Interviewer: The target is the ArnR1-like winged helix-turn-helix domain-containing protein from a Candidatus Woesearchaeota archaeon: MKEAFKATILEFLLKKNCIGGAHTPLDRVKSCIELHSKQDKKEFEQALDELVKENWVISASKRTGKGTDTHLSLNPRTLNQISEYLRTH

The starting nanobody, numbered sequentially along its chain, is: QVQLQESGGGLVQAGGSLRLSCAASGRTSSIGGMGWFRQAPGKEREFVATIKWNDGKTYYTDSVKGRFTISRDNAKNTVYLQMNSLKPDDTAVYYCAALRLTIKDVKDAEDYSYWGQGTQVTVSS

The predicted pose of the binder on its target:
């Protein structure tokens, strides 16, 4: 399940061209996914944490009309690694 | 990685029926849903029907409602599209598609991670 969450986050960001300075709200990524259980929500957060730790995903706080919100983009330096990951997952 | 294999396409007269099948293999434990898209010559690929894994709910494009039924084999990672009252306008290549995770809006082809090679359905008048 965690590998499916990692692949889904990466594919969403890649398909929406959210790379480098082009980011999207985390809530938008989450809104496309049905996280049904507490365990699913935990595994999603672990998957995101891993992608940030691997430096594949850039996580930044952005000011919005509703306060501060997390935004995500792909690290352009890791696009080859991301593409290979998606090919095998 | 998931592999999808369609079957059941062919030539049928208008008013007839066909049943398409799609079998998933590989890493199927994380499939969130499966469905069908179609592409007629000179047209964009369009959503036909999907069934979500989490709740079994089905979704259809308006032009096939009441004529097509998507179903899932509970024991297998296989979906079926029963196509009744076929019209020449249903002529297309039908593609099976699968989601890694259950998502809220199933009608956008860009959200599907796995695709079959397609099967031709031809409806003659």
């Amino acid at each position: 399940m965690k590998e499916a969450f990692k692949a889904t986050i990466l594919e969403f960001l890649l398909k929406k061209n959210c790379i480098g300075g082009a980011h999207t709200p985390l809530d938008r990524v989450k809104s496309c996914i049905e996280l049904h259980s507490k365990q699913d929500k935990k595994e999603f957060e672990q998957a995101l944490d891993e992608l940030v730790k691997e430096n594949w995903v850039i996580s930044a706080s952005k000011r919005t009309g509703k306060g501060t919100d997390t935004h995500l983009s792909l690290n352009p330096r890791t696009l080859n690694q991301i593409s290979e990951y998606l090919r095998t997952h | 990685q998931v592999q999808l294999q369609e079957s059941g396409g062919g030539l049928v007269q208008a008013g007839g029926s066909l049943r398409l099948s799609c079998a998933a293999s590989g890493r199927t434990s994380s499939i969130g849903g499966m469905g069908w898209f179609r592409q007629a010559p000179g047209k964009e690929r369009e959503f036909v029907a999907t069934i979500k894994w989490n709740d079994g709910k089905t979704y259809y494009t308006d032009s096939v409602k009441g004529r097509f039924t998507i179903s899932r084999d509970n024991a297998k990672n296989t979906v079926y599209l029963q196509m009744n009252s076929l019209k020449p306008d249903d002529t297309a290549v039908y593609y099976c598609a699968a989601l890694r995770l259950t998502i809220k809006d199933v009608k956008d082809a860009e959200d599907y991670s796995y695709w079959g090679q397609g099967t031709q359905v031809t409806v003659s008048s």

Designer: All structures and binding effects here are computed, not measured.

Interviewer: The first step is Y112E/Y114Q, in the nanobody's CDR3. What happens?

Designer: It is predicted to impair binding, so we keep the starting sequence. Neither version has a reliable placement on the target, leaving no contacts to explain why.

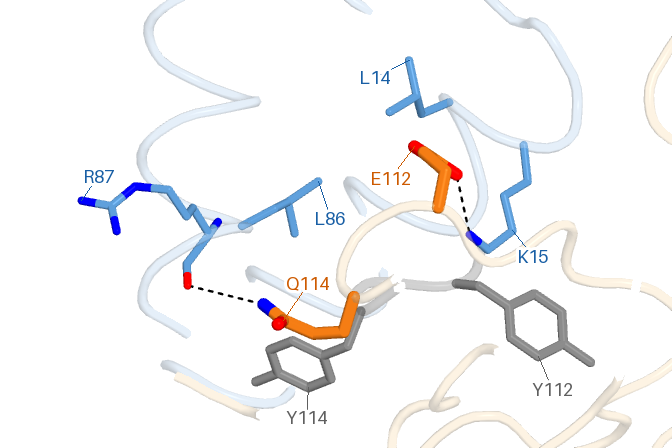
Y112E/Y114Q near target L14, K15, L86 and R87, with old side chains gray (overlaid on the new pose), new ones orange and target residues blue. Only one of the repeated predictions is pictured each time, with dashes for its possible hydrogen bonds; only those that persist from model to model count as bonds in the text.

Interviewer: What about R100Y/L101I, also in CDR3?

Designer: That is expected to be a weaker binder and is dropped. The binding geometry remains uncertain, so neither mutation can be singled out.

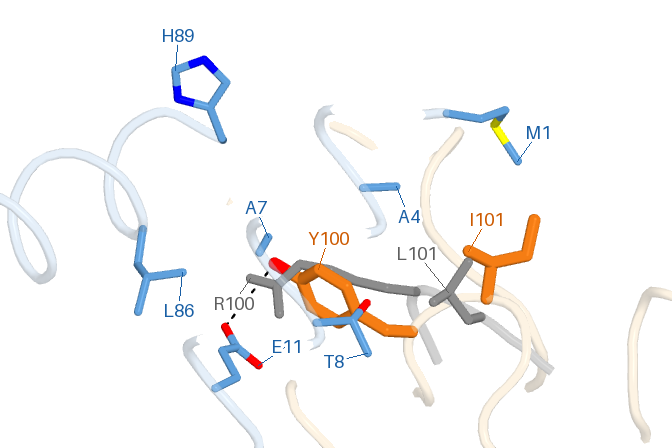
R100Y/L101I with target A4, T8, E11 and H89.

Interviewer: And S30N/N54H, in CDR1 and CDR2?

Designer: The pair is predicted to stabilize the complex and becomes the working design. A credible pose emerges, in which the N30 amide hydrogen-bonds to the backbone of target H89. H54 makes no lasting contact, though either mutation could contribute.

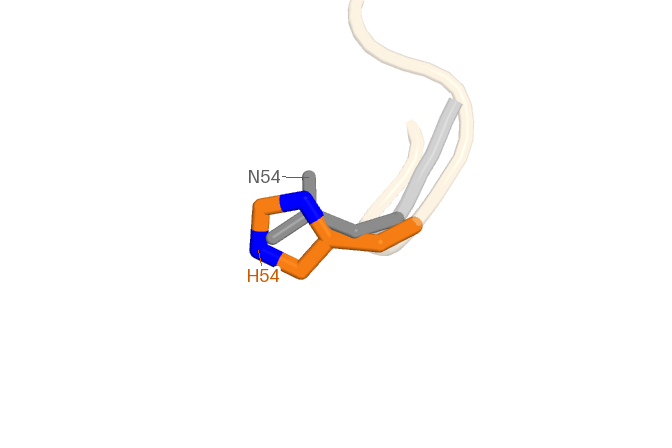
N54H, with the old binder overlaid on the new pose and no target residue close enough to draw.

Interviewer: How does I103L fare in CDR3?

Designer: It is predicted to impair binding, so isoleucine stays. I103 only grazes target T8, C32 and E34, yet with leucine the pose becomes uncertain. Isoleucine's branching near the backbone may help shape the loop.

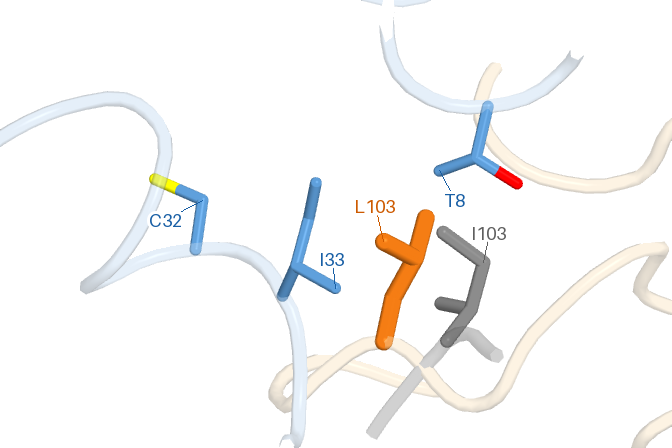
I103L with target T8, C32 and I33.

Interviewer: Next door, K104N?

Designer: We expect a weaker binder and keep lysine. K104 hydrogen-bonds to the backbone of target S31, pairs backbones with C32, and rests against C32 and E34. Asparagine gives no dependable pose, perhaps because it lacks lysine's reach and charge.

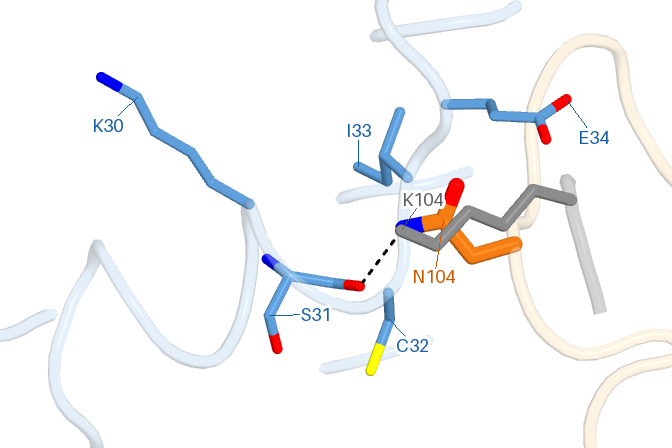
K104N with target S31, C32 and E34.

Interviewer: What does T102G do in the same loop?

Designer: It is predicted to improve binding greatly and joins the working design. Threonine packed against target A4 and F5 and hydrogen-bonded to T8; glycine keeps only the backbone pairing with E34. Binder K104 loses its pairing with C32, but R27 now meets target H89, H54 hydrogen-bonds to H36, and R100 lies against E11. Removing the side chain may let the whole nanobody seat better.

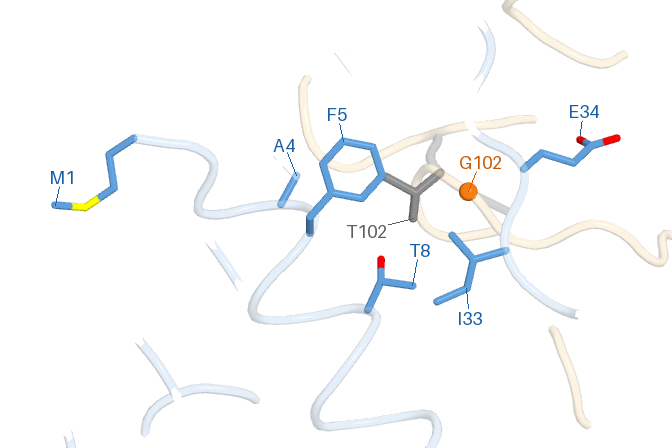
T102G with target A4, F5, T8 and E34.

Interviewer: And L101I alone?

Designer: Predicted binding is essentially unchanged, so leucine remains. Both hydrophobic residues cover target A4 and F5 and hydrogen-bond to T8 through their backbone. Isoleucine also reaches M1, while binder K104 stops packing against target C32.

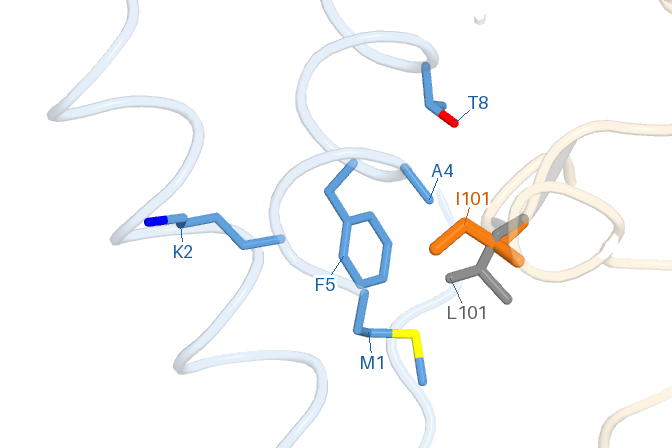
L101I with target M1, A4, F5 and T8.

Interviewer: Next comes H54N/L101P.

Designer: This is expected to be a stronger binder, and both mutations carry forward. The restored N54 touches and hydrogen-bonds to target H36, as histidine did. P101 keeps leucine's contacts and adds M1. Binder R100 gains contact with T8, Y112's backbone bonds to K15, and K104 trades its S31 bond for backbone pairing with C32. Proline may stiffen CDR3 in a useful shape, but its effect isn't isolated.

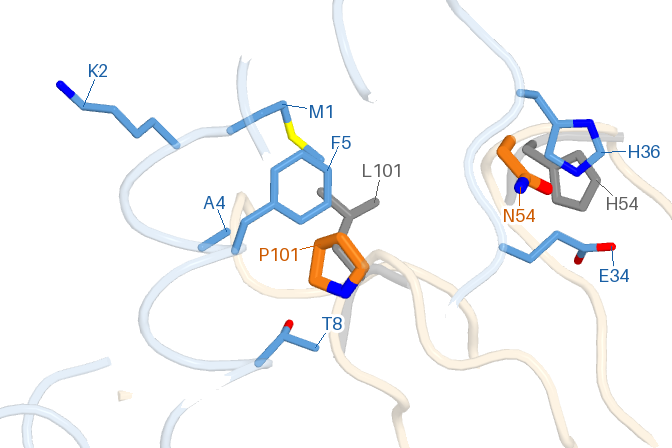
H54N/L101P with target M1, A4, F5, T8 and H36.

Interviewer: What follows from R100H?

Designer: It is predicted to destabilize the complex severely, so arginine stays. R100 lies along target A7, T8 and E11, forms a salt bridge with E11, and hydrogen-bonds to the H89 backbone. Histidine, shorter and mostly neutral, probably cannot span those sites, and no reliable pose remains.

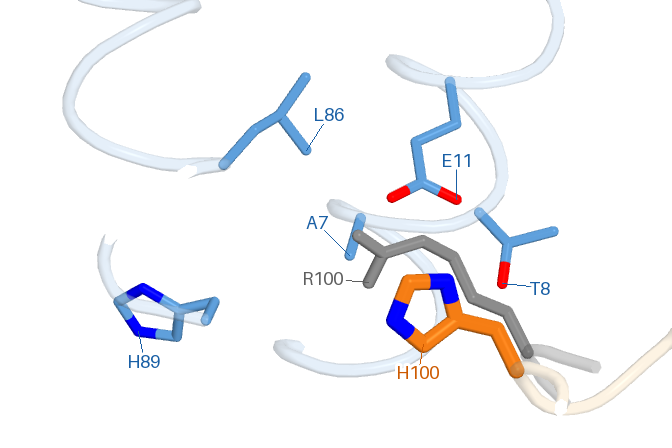
R100H with target A7, T8, E11 and H89.

Interviewer: How about K52R/G102Y, in CDR2 and CDR3?

Designer: The prediction is a much weaker binder, and we discard it. R52 preserves lysine's salt bridge with target E34. Y102 keeps the E34 backbone pairing, packs against A4 and F5, and bonds to M1's backbone. Despite other gains, binder N54 loses its H36 hydrogen bond and R100 leaves A7 and T8. The ring may displace the nanobody, though R52 could share responsibility.

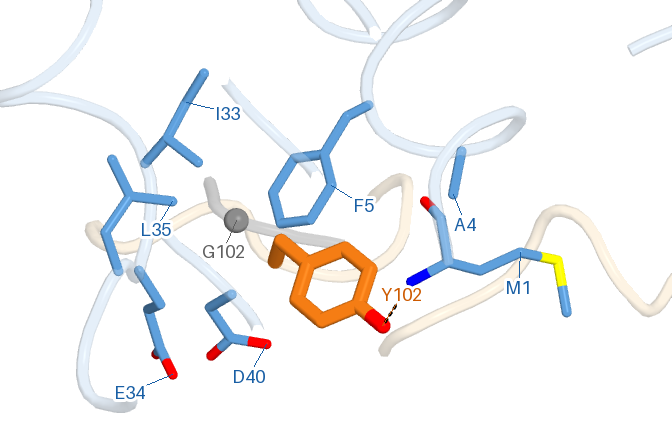
G102Y with target M1, A4, F5 and E34.

Interviewer: And Y112A?

Designer: It is predicted to impair binding sharply, so tyrosine is retained. The backbone bond to target K15 survives, and binder K104 regains its S31 bond, so the contacts don't explain this. The ring might support CDR3 itself.

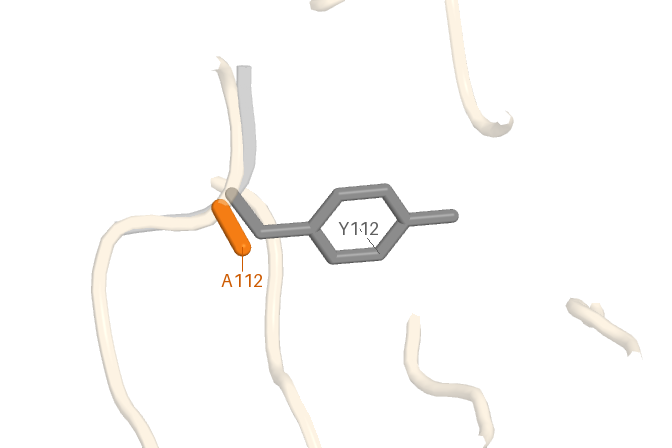
Y112A, with no target residue close enough to draw.

Interviewer: What about Y114F?

Designer: That is predicted to stabilize the complex and enters the working design. Tyrosine packed against target H89 and hydrogen-bonded to its backbone, whereas phenylalanine, lacking the hydroxyl, merely brushes it. The contacts offer no clear reason for the gain.

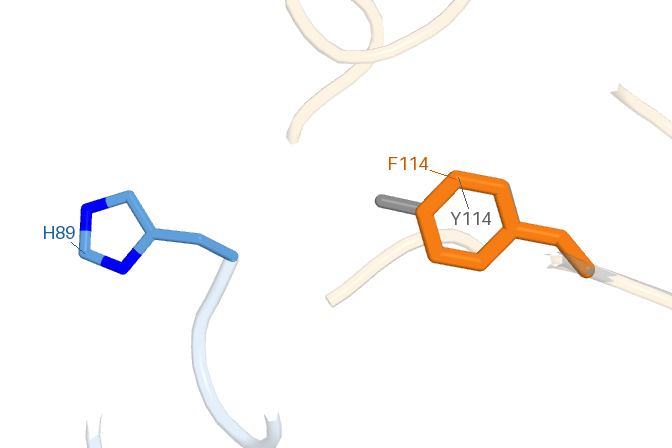
Y114F with target H89.

Interviewer: What is the outcome of N30Y/G102F?

Designer: A large destabilization is predicted, so neither is kept. Y30 exchanges asparagine's hydrogen bond to target H89 for wider packing over E3, A4 and H89. F102 adds contact with M1, F5 and D40. Some contacts form elsewhere, but binder Q1 loses its backbone pairing with T88, R27 leaves H89, and N54 again loses its H36 bond. Bulk at 102 is a suspect, though each aromatic tried there came with another mutation.

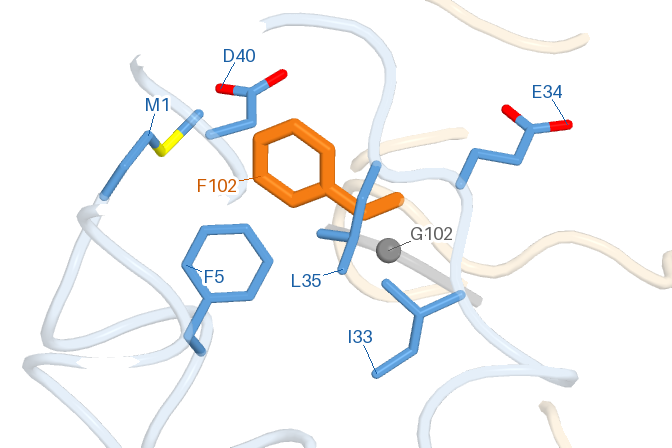
G102F with target M1, F5, E34 and D40.

Interviewer: In CDR2, D55G?

Designer: Binding is predicted to stay about level, and aspartate remains. D55 leans on target H36 while glycine makes no persistent contact, suggesting that this contact contributes little.

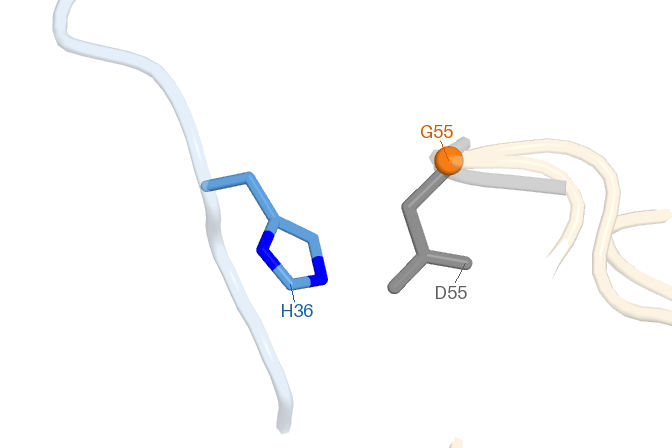
D55G with target H36.

Interviewer: And S113R, in CDR3?

Designer: We expect a far weaker binder and keep serine. Its small hydroxyl hydrogen-bonds to target E11, whereas arginine bonds to the L86 backbone instead. Binder R100 loses its packing on T8 and E11, and N54 switches its bond from H36 to E34. A long side chain here may disturb the arrangement around E11.

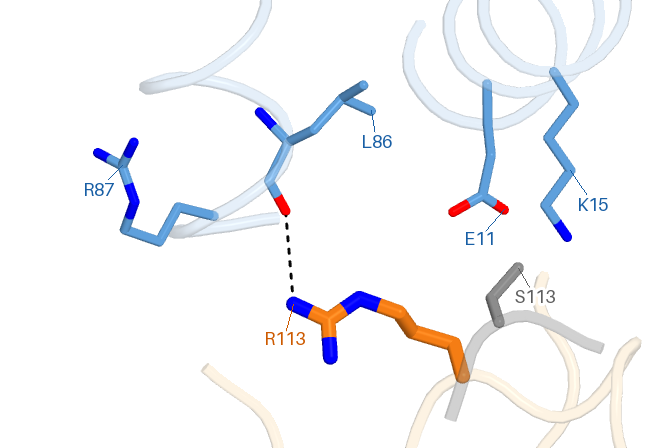
S113R with target E11, K15 and L86.

Interviewer: What does R27K do in CDR1?

Designer: It makes little predicted difference, so arginine stays. Lysine keeps the hydrogen bond to target T88's backbone but loses the packing against H89, which therefore seems dispensable.

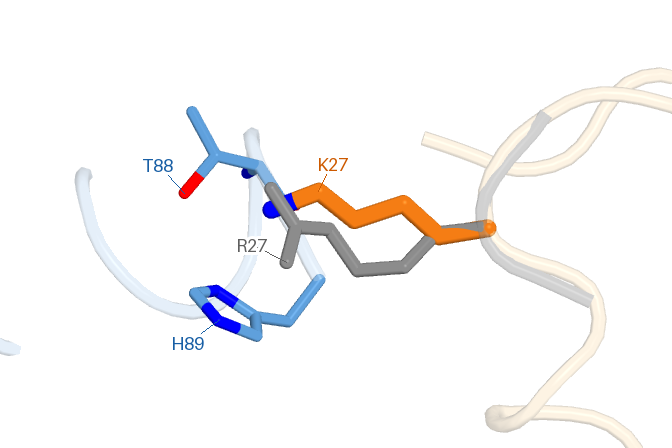
R27K with target T88 and H89.

Interviewer: And N30D/S113E?

Designer: Together they are predicted to impair binding heavily and are rejected. N30 bonded to target H89's backbone and S113 to E11; now the pose is unreliable. Aspartate lacks asparagine's side-chain hydrogen-bond donor, and glutamate could repel E11, but their effects can't be separated.

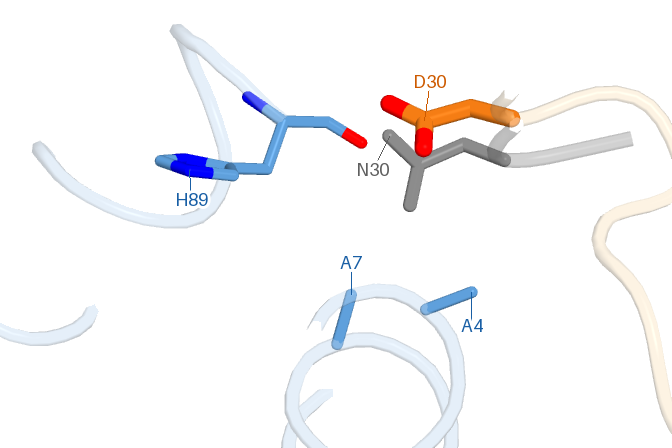
N30D with target A4, A7 and H89.

Interviewer: Which design comes out best?

Designer: The one carrying S30N/L101P/T102G/Y114F, with position 54 back to asparagine. It has a confidently modelled interface and is expected to be a much stronger binder than the starting nanobody.

Its sequence is: QVQLQESGGGLVQAGGSLRLSCAASGRTSNIGGMGWFRQAPGKEREFVATIKWNDGKTYYTDSVKGRFTISRDNAKNTVYLQMNSLKPDDTAVYYCAALRPGIKDVKDAEDYSFWGQGTQVTVSS

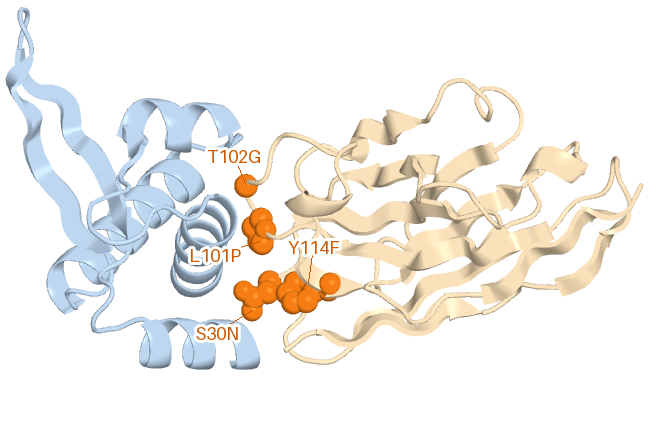
The final complex, with the target pale blue, the binder pale orange and side chains differing from the start as orange spheres.

Interviewer: So what does this target want from a binder?

Designer: The predictions favor an interface led by CDR3. Against the target helix bearing A4, F5, T8 and E11, they favor a long, positive arginine at binder position 100, a nonpolar residue such as proline at 101, and isoleucine at 103. Glycine at 102 and lysine at 104 pair backbones with target E34 and C32, while a small serine at 113 bonds to E11. Tyrosine at 112 and phenylalanine at 114 are preferred despite little side-chain contact.

Around that core, binder N30 and either arginine or lysine at 27 bond to the backbone of target H89 and T88. Binder K52 supplies a positive charge for target E34, and N54 a polar partner for H36; position 55 appears tolerant.

The predictions argue against shortening the side chains at 100 or 104, stripping the ring from 112, or placing long, charged residues at 113. Less certainly, they disfavor aromatics at 102 and replacing N30 with tyrosine or aspartate. Extra contact at one position is no gain in predicted binding if it unseats the rest.